# Reading a minibinder interface, edit by edit

The target is an Immunity protein 63 domain-containing protein, or possibly one domain of it. Its binding site combines strands, loops and helical segments, mixing aromatic and charged side chains.

Target sequence: MSKIVEAVNVMISNQDKIDSTYQGIYEPEVFFRYDKKHNWSILRNDAGDFYLHYYPAKYKVEDLASWPEEAWHEFRGMVSYNSKDLGTKEAKDSLRELYTVVKEKVFGMDDVLADIIKSDATW

Starting minibinder, 68 residues: SEIEMLEGKIAMTMIAMYETQIEIAEAENAGDDEAATMNQLELGHLFKLLFRYEYKLRKAREAAAANQ

Predicted complex (target, then binder):
Amino acid sequence: MSKIVEAVNVMISNQDKIDSTYQGIYEPEVFFRYDKKHNWSILRNDAGDFYLHYYPAKYKVEDLASWPEEAWHEFRGMVSYNSKDLGTKEAKDSLRELYTVVKEKVFGMDDVLADIIKSDATW
Amino acid sequence: SEIEMLEGKIAMTMIAMYETQIEIAEAENAGDDEAATMNQLELGHLFKLLFRYEYKLRKAREAAAANQ
Repeated sequence: MSKIVEAVNVMISNQDKIDSTYQGIYEPEVFFRYDKKHNWSILRNDAGDFYLHYYPAKYKVEDLASWPEEAWHEFRGMVSYNSKDLGTKEAKDSLRELYTVVKEKVFGMDDVLADIIKSDATW
Repeated sequence: SEIEMLEGKIAMTMIAMYETQIEIAEAENAGDDEAATMNQLELGHLFKLLFRYEYKLRKAREAAAANQ
């Protein structure tokens, strides 16, 4: 198992450390911070492949999520991983799960689902 | 046309990505960690461009279909 897949699984297991989630300008991409120090973005393309990007700590994910296309044309500061190049079902499944976790946090679905569950339990 | 321009940008980006992956493998085999790191950063940039071009192409094709 590659170290990036191990790191992804740790983030999935410690979802309370995923904070600062932001929708990117391009709908398929979501930005997040892990453990208040590690900046990431994750996306799924039209072919169903997952991409995970890591950004230097000097940036803020809020700022990165708002960058216009022109800023990205000159940017060389990120490391990228993708499910196709990693090449295992395990890697793709881990990236899919992280993507789902982060997307749900961006839309506040944890709060919505908890509220619905709580309302049913009243009686 | 915008569609033809974007298709060209995607093709060139994919070629550049393939070449960059070869350069990473060569740098790693040579033990050149600086070159491997620099090419990994370039590969990350190329992934971001590819995503942007693919998104724009889908939108351009949707717009062209709506006008037919």

All structures and binding effects here are computed rather than measured. Binder helix 2 supplies most of the starting contacts. Each round edits the current lead, the best design so far, and residues belong to the binder unless labelled as the target's.

## Around target M78, D85 and W72

Q: Does Q40→W tend to improve or spoil binding?

A: It seems to do neither in the prediction. The glutamine only grazes target M78, and tryptophan finds no lasting partner. Q40 stays.

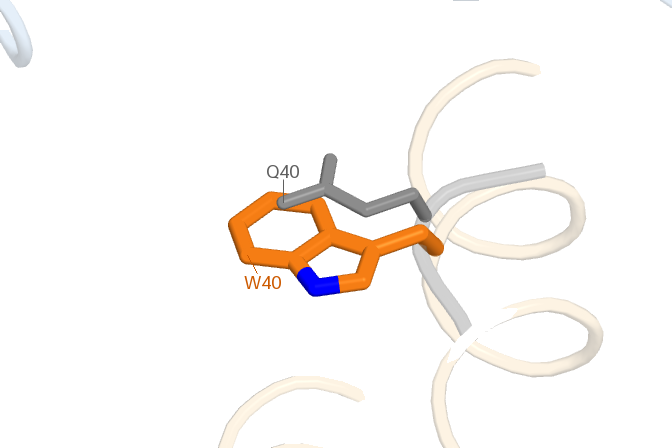
Q40→W, with no target residue near enough to draw; close-ups show old side chains in gray, new ones in orange and target residues in blue. Each close-up shows one of several predicted models, with close polar atoms joined by dashes; a bond that most other predictions lack is treated as absent in the text.

Q: Should Q21→K be considered a gain-of-binding variant?

A: Yes, the predicted gain is large, and it becomes the current lead. On helix 1, a hydrogen bond to target D85 becomes a salt bridge. Charge pairing probably outweighs the loss of F47's packing against target N82.

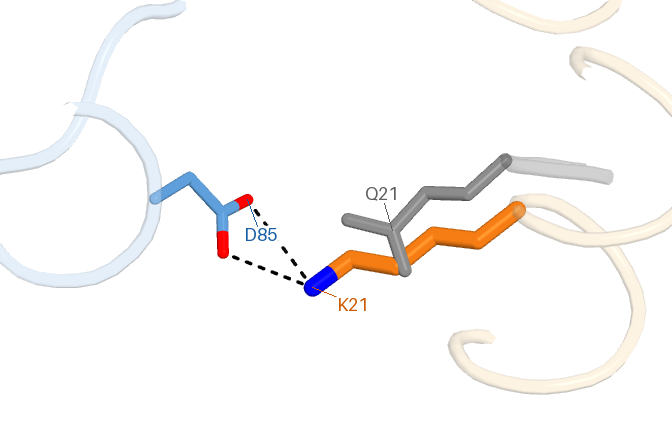
Q21→K beside target D85.

Q: Does R52→I bind less well than the current lead?

A: No, it is predicted to bind far better, and is kept. In the current lead, this helix 2 arginine rests only against target Y26, whereas isoleucine meets target Y26, E69 and W72. L49 also gains packing against target W72 and H73, and Y53 a hydrogen bond to target H73. A compact hydrophobic side chain may seat the helix better among these rings.

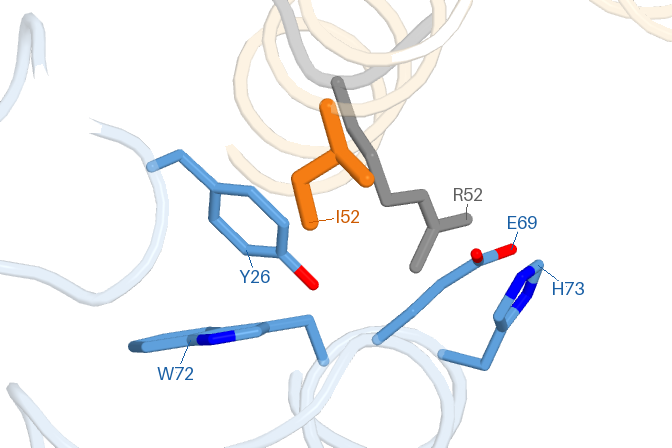
R52→I with target Y26, E69, W72 and H73.

Q: Should L41→Y/F47→H/K48→M be avoided?

A: Yes, predicted binding drops sharply. Position 41 still only brushes the target, and histidine 47 loses target S80. Methionine 48 still packs but gives up lysine's salt bridge to target E29 and hydrogen bond to target Y55. This round cannot divide the blame.

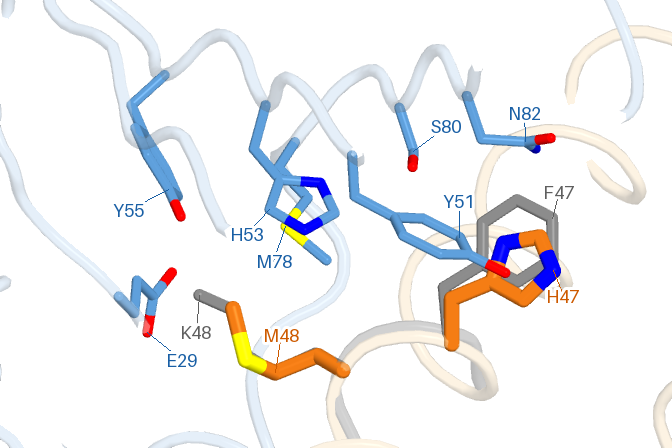
K48→M/F47→H with target E29, Y51, Y55, M78 and S80.

Q: If K21→N/G44→V/I52→K were made, would it lose grip?

A: Yes, its grip is expected to loosen greatly. The binder cannot be placed reliably, so there are no new contacts to interpret. Plausibly, losing the charge at 21, adding bulk at 44 near target H53, M78 and S80, or charging position 52 contributes.

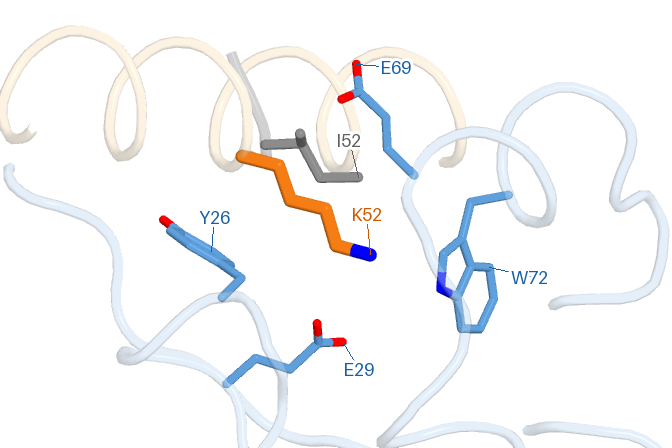
I52→K with target Y26, E29, E69 and W72.

## Binder helix 1 and the patch at target Y51

Q: Is E23→L affinity-enhancing, affinity-reducing or affinity-neutral?

A: Affinity-neutral, as computed. Neither side chain at this helix 1 position holds a target contact, and the current lead stands.

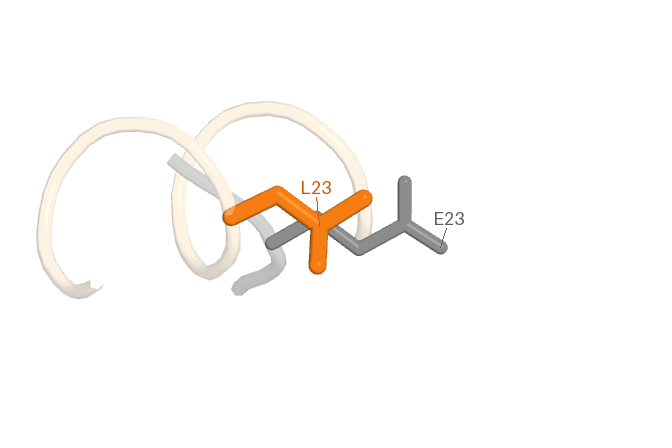
E23→L, with no target residue close enough to draw.

Q: Does F47→H tend to improve or spoil binding?

A: It tends to spoil predicted binding. Histidine keeps target Y51 but loses target S80, and K21's salt bridge disappears. New contacts from K9, L41 and K56 do not compensate. This patch on the target's strands may disfavor a smaller, more polar ring.

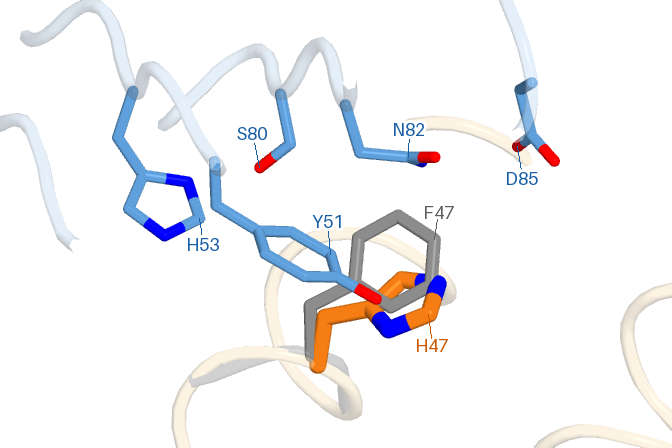
F47→H with target Y51, H53, S80, N82 and D85.

Q: Is Y18→A a gain-of-binding variant?

A: No, modelled binding is about level, so the edit is set aside. Neither the helix 1 tyrosine nor its small replacement steadily engages the target.

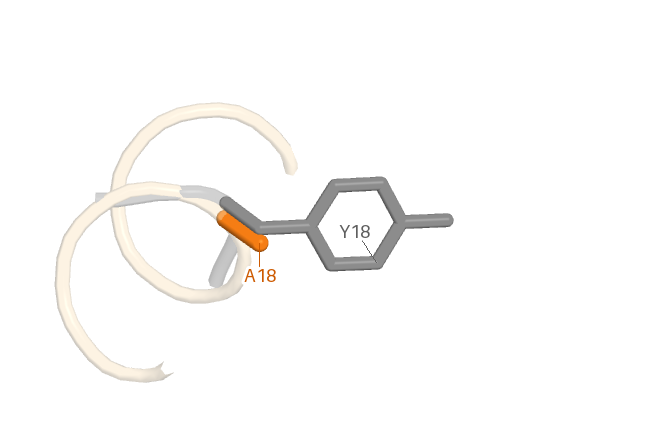
Y18→A, with no target residue within drawing range.

Q: Does M14→E bind less well than the current lead?

A: No, about as well, by prediction. Neither residue has a stable target partner, which may be why a new charge here on helix 1 matters little. M14 stays.

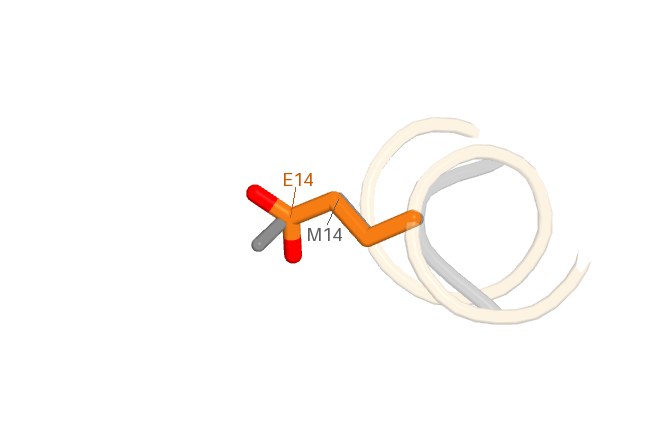
M14→E, with no target residue near enough to show.

Q: Should E19→Q/F47→Y/L49→I be avoided?

A: Not necessarily; it is predicted to be neutral, and is not adopted. Position 19 stays out of contact, and isoleucine 49 preserves packing against target W72 and H73. Tyrosine 47 keeps phenylalanine's contacts and adds hydrogen bonds to target N82 and D85, while Y53 trades its hydrogen bond for packing. Extra hydrogen bonds need not pay, since they replace bonds to water.

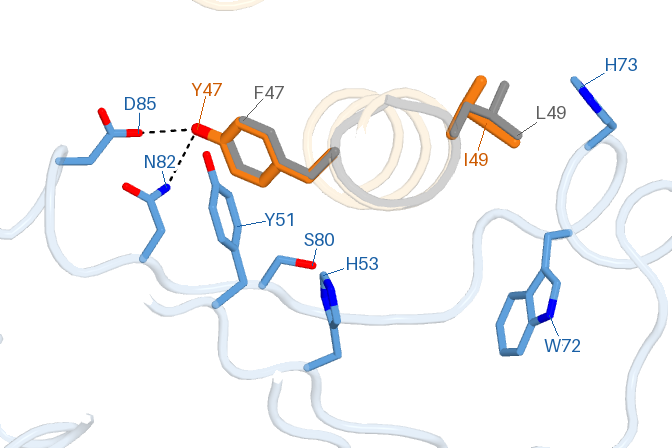
F47→Y/L49→I with target Y51, W72, H73, S80, N82 and D85.

## The target's loops and neighboring rings

Q: Would H45→E/E54→K/Y55→I lose grip on the target?

A: Yes, its modelled grip loosens greatly. H45 hydrogen-bonds to target R76 and the backbone of target W72 and F75, whereas glutamate merely skims the surface. Isoleucine 55 loses the tyrosine's close fit against target Y26, E27 and P28. Position 54 remains marginal, but R58 loses its salt bridge to target D46. With several contacts failing together, no single edit is identifiable as the cause.

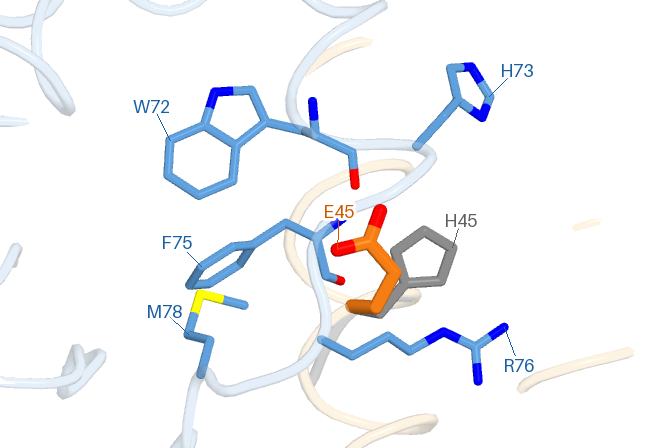
H45→E with target W72, H73, F75, R76 and M78.

Q: Is F47→V/K48→I/I52→V affinity-enhancing, affinity-reducing or affinity-neutral?

A: Strongly affinity-reducing, as computed. Valine 47 retains its partners, but isoleucine 48 forfeits the polar bonds to target E29 and Y55. Valine 52, L49 and H45 all lose contacts with target W72. Both lost charge pairing and poorer packing may contribute.

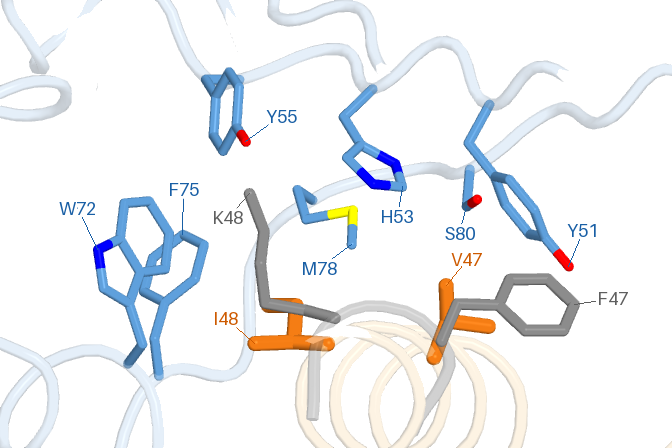
K48→I/F47→V with target Y51, Y55, W72, F75, M78 and S80.

Q: Does Y55→M tend to improve or spoil binding?

A: Seemingly neither, in the prediction. Methionine loses target E27 but still lies against target Y26 and P28, suggesting that a ring is optional here. The current lead keeps tyrosine.

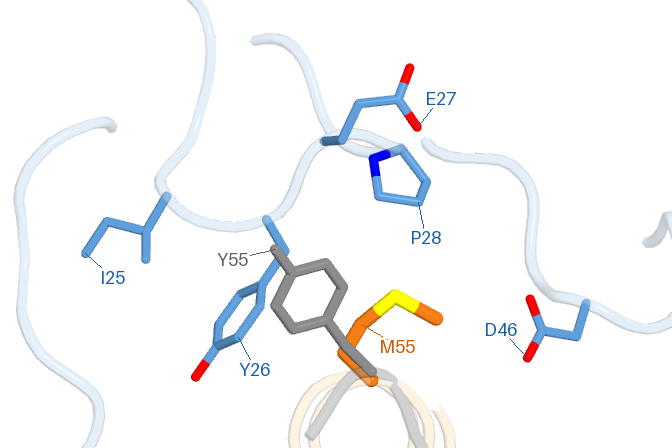
Binder Y55→M with target Y26, E27 and P28.

Q: Should F47→M count as a gain-of-binding variant?

A: No, predicted binding is about unchanged, and F47 stays. Like histidine, methionine keeps target Y51 and loses target S80. That loss alone therefore cannot explain histidine's penalty, and polarity is a likelier factor.

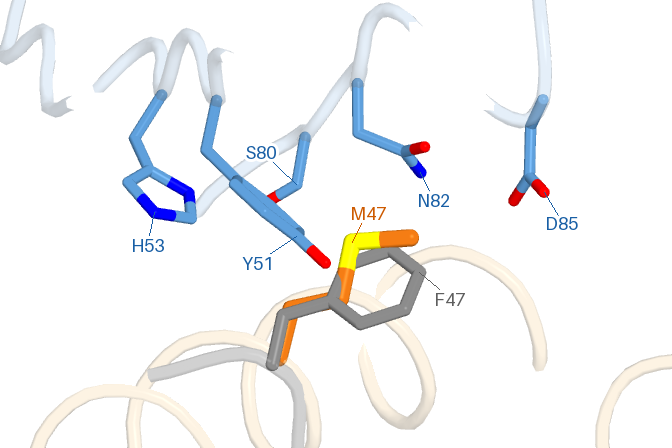
F47→M with target Y51, H53, S80, N82 and D85.

Q: Does Y53→K bind less well than the current lead?

A: Yes, less well, by prediction. A hydrogen bond to target H73 gives way to a salt bridge with target E69. Other contacts form nearby, but binder Y55 loses packing against target P28, as does R58 against target D46. The rearrangement may cost more than the charge pair returns.

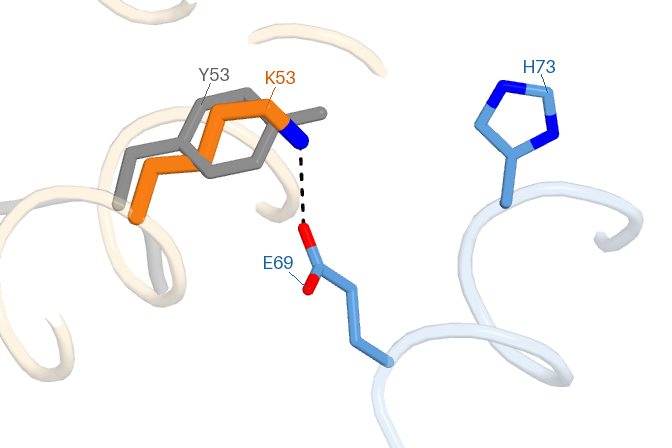
Y53→K with target E69 and H73.

## Across binder helices 1 and 2

Q: Should M17→I/Y18→A/E23→L be avoided?

A: No, it boosts predicted binding, and all three edits enter the current lead. None of these helix 1 positions steadily touches the target before or after. E42 gains packing against target R76, but contacts explain little here. Y18→A and E23→L are each neutral alone, which points to either M17→I or the combination.

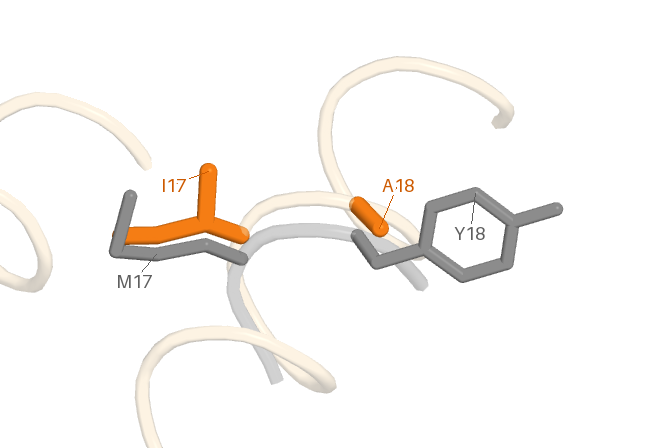
M17→I/Y18→A, with no target residue close enough to appear.

Q: If K48→H were made, would it lose grip?

A: No, its expected grip stays about the same. Histidine replaces the salt bridge to target E29 with a hydrogen bond, loses the bond to target Y55, and packs against target E29, H53, W72 and M78. A polar link to that glutamate may suffice. K48 stays.

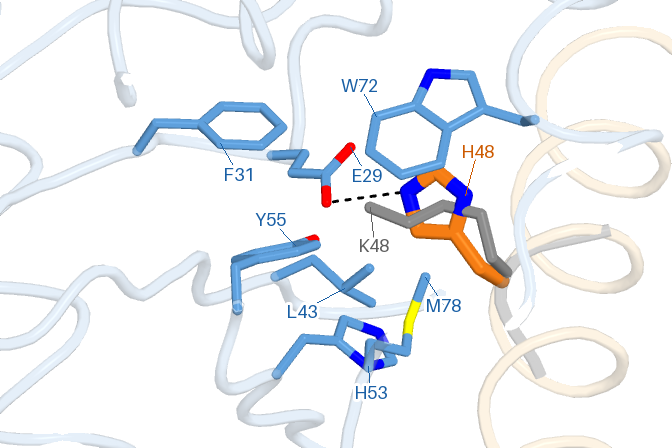
K48→H with target E29, H53, Y55, W72 and M78.

Q: Is Y53→F affinity-enhancing, affinity-reducing or affinity-neutral?

A: Affinity-neutral, as modelled, so Y53 stays. Removing the hydroxyl ends the hydrogen bond to target H73, leaving only light contact. That bond seems dispensable, so its loss probably does not explain lysine's penalty here.

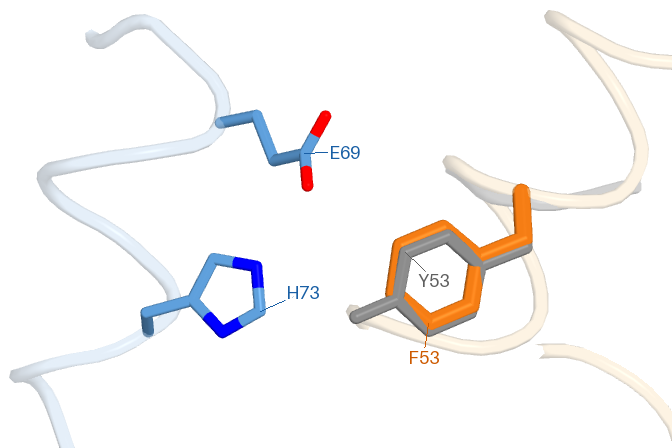
Y53→F with target E69 and H73.

Q: Does L41→F tend to improve or spoil binding?

A: It seems to do neither, by prediction. Leucine rests against target G77, while phenylalanine spreads across target R76 through V79. The contacts do not explain why broader coverage earns nothing. L41 stays.

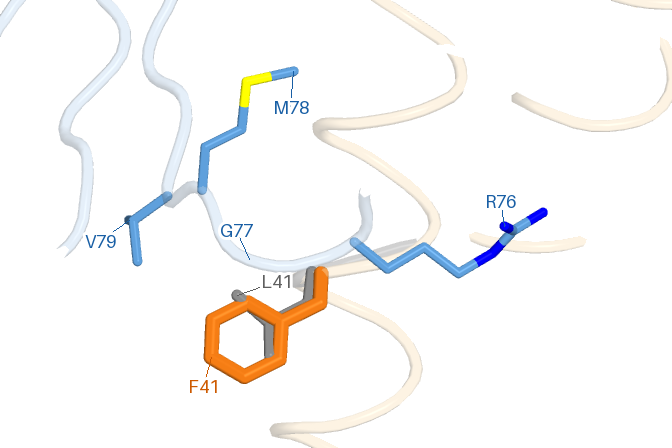
L41→F with target R76, G77, M78 and V79.

## The whole interface

The best design overall carries M17→I/Y18→A/Q21→K/E23→L/R52→I. It is predicted to bind far better than the start, with a confidently modelled interface.

Final sequence: SEIEMLEGKIAMTMIAIAETKILIAEAENAGDDEAATMNQLELGHLFKLLFIYEYKLRKAREAAAANQ

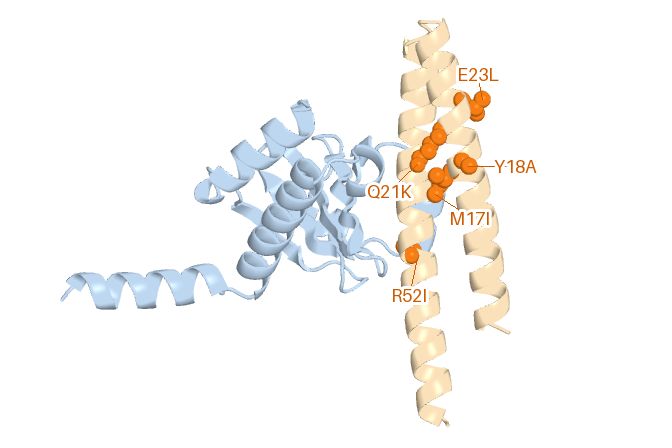
The final complex, with the target pale blue, the binder pale orange and side chains that differ from the start as orange spheres.

The predictions favor lysine at 21, opposite target D85, and isoleucine at 52, against target Y26, E69 and W72. Position 47 suits a sizeable, largely hydrophobic side chain against target Y51. Position 48 appears to want packing plus a polar link to target E29, from lysine or histidine. Position 53 accepts tyrosine or phenylalanine, and position 55 tyrosine or methionine.

H45 supplies hydrogen bonds, L49 and F51 hydrophobic packing, and E42, K56 and R58 salt bridges, although no round isolates their contributions.

The predictions argue against histidine at 47, arginine at 52 and lysine at 53, and against combined edits that strip the polar bonds from 45 or 48. Extra aromatic bulk at 40 or 41 brings no predicted benefit.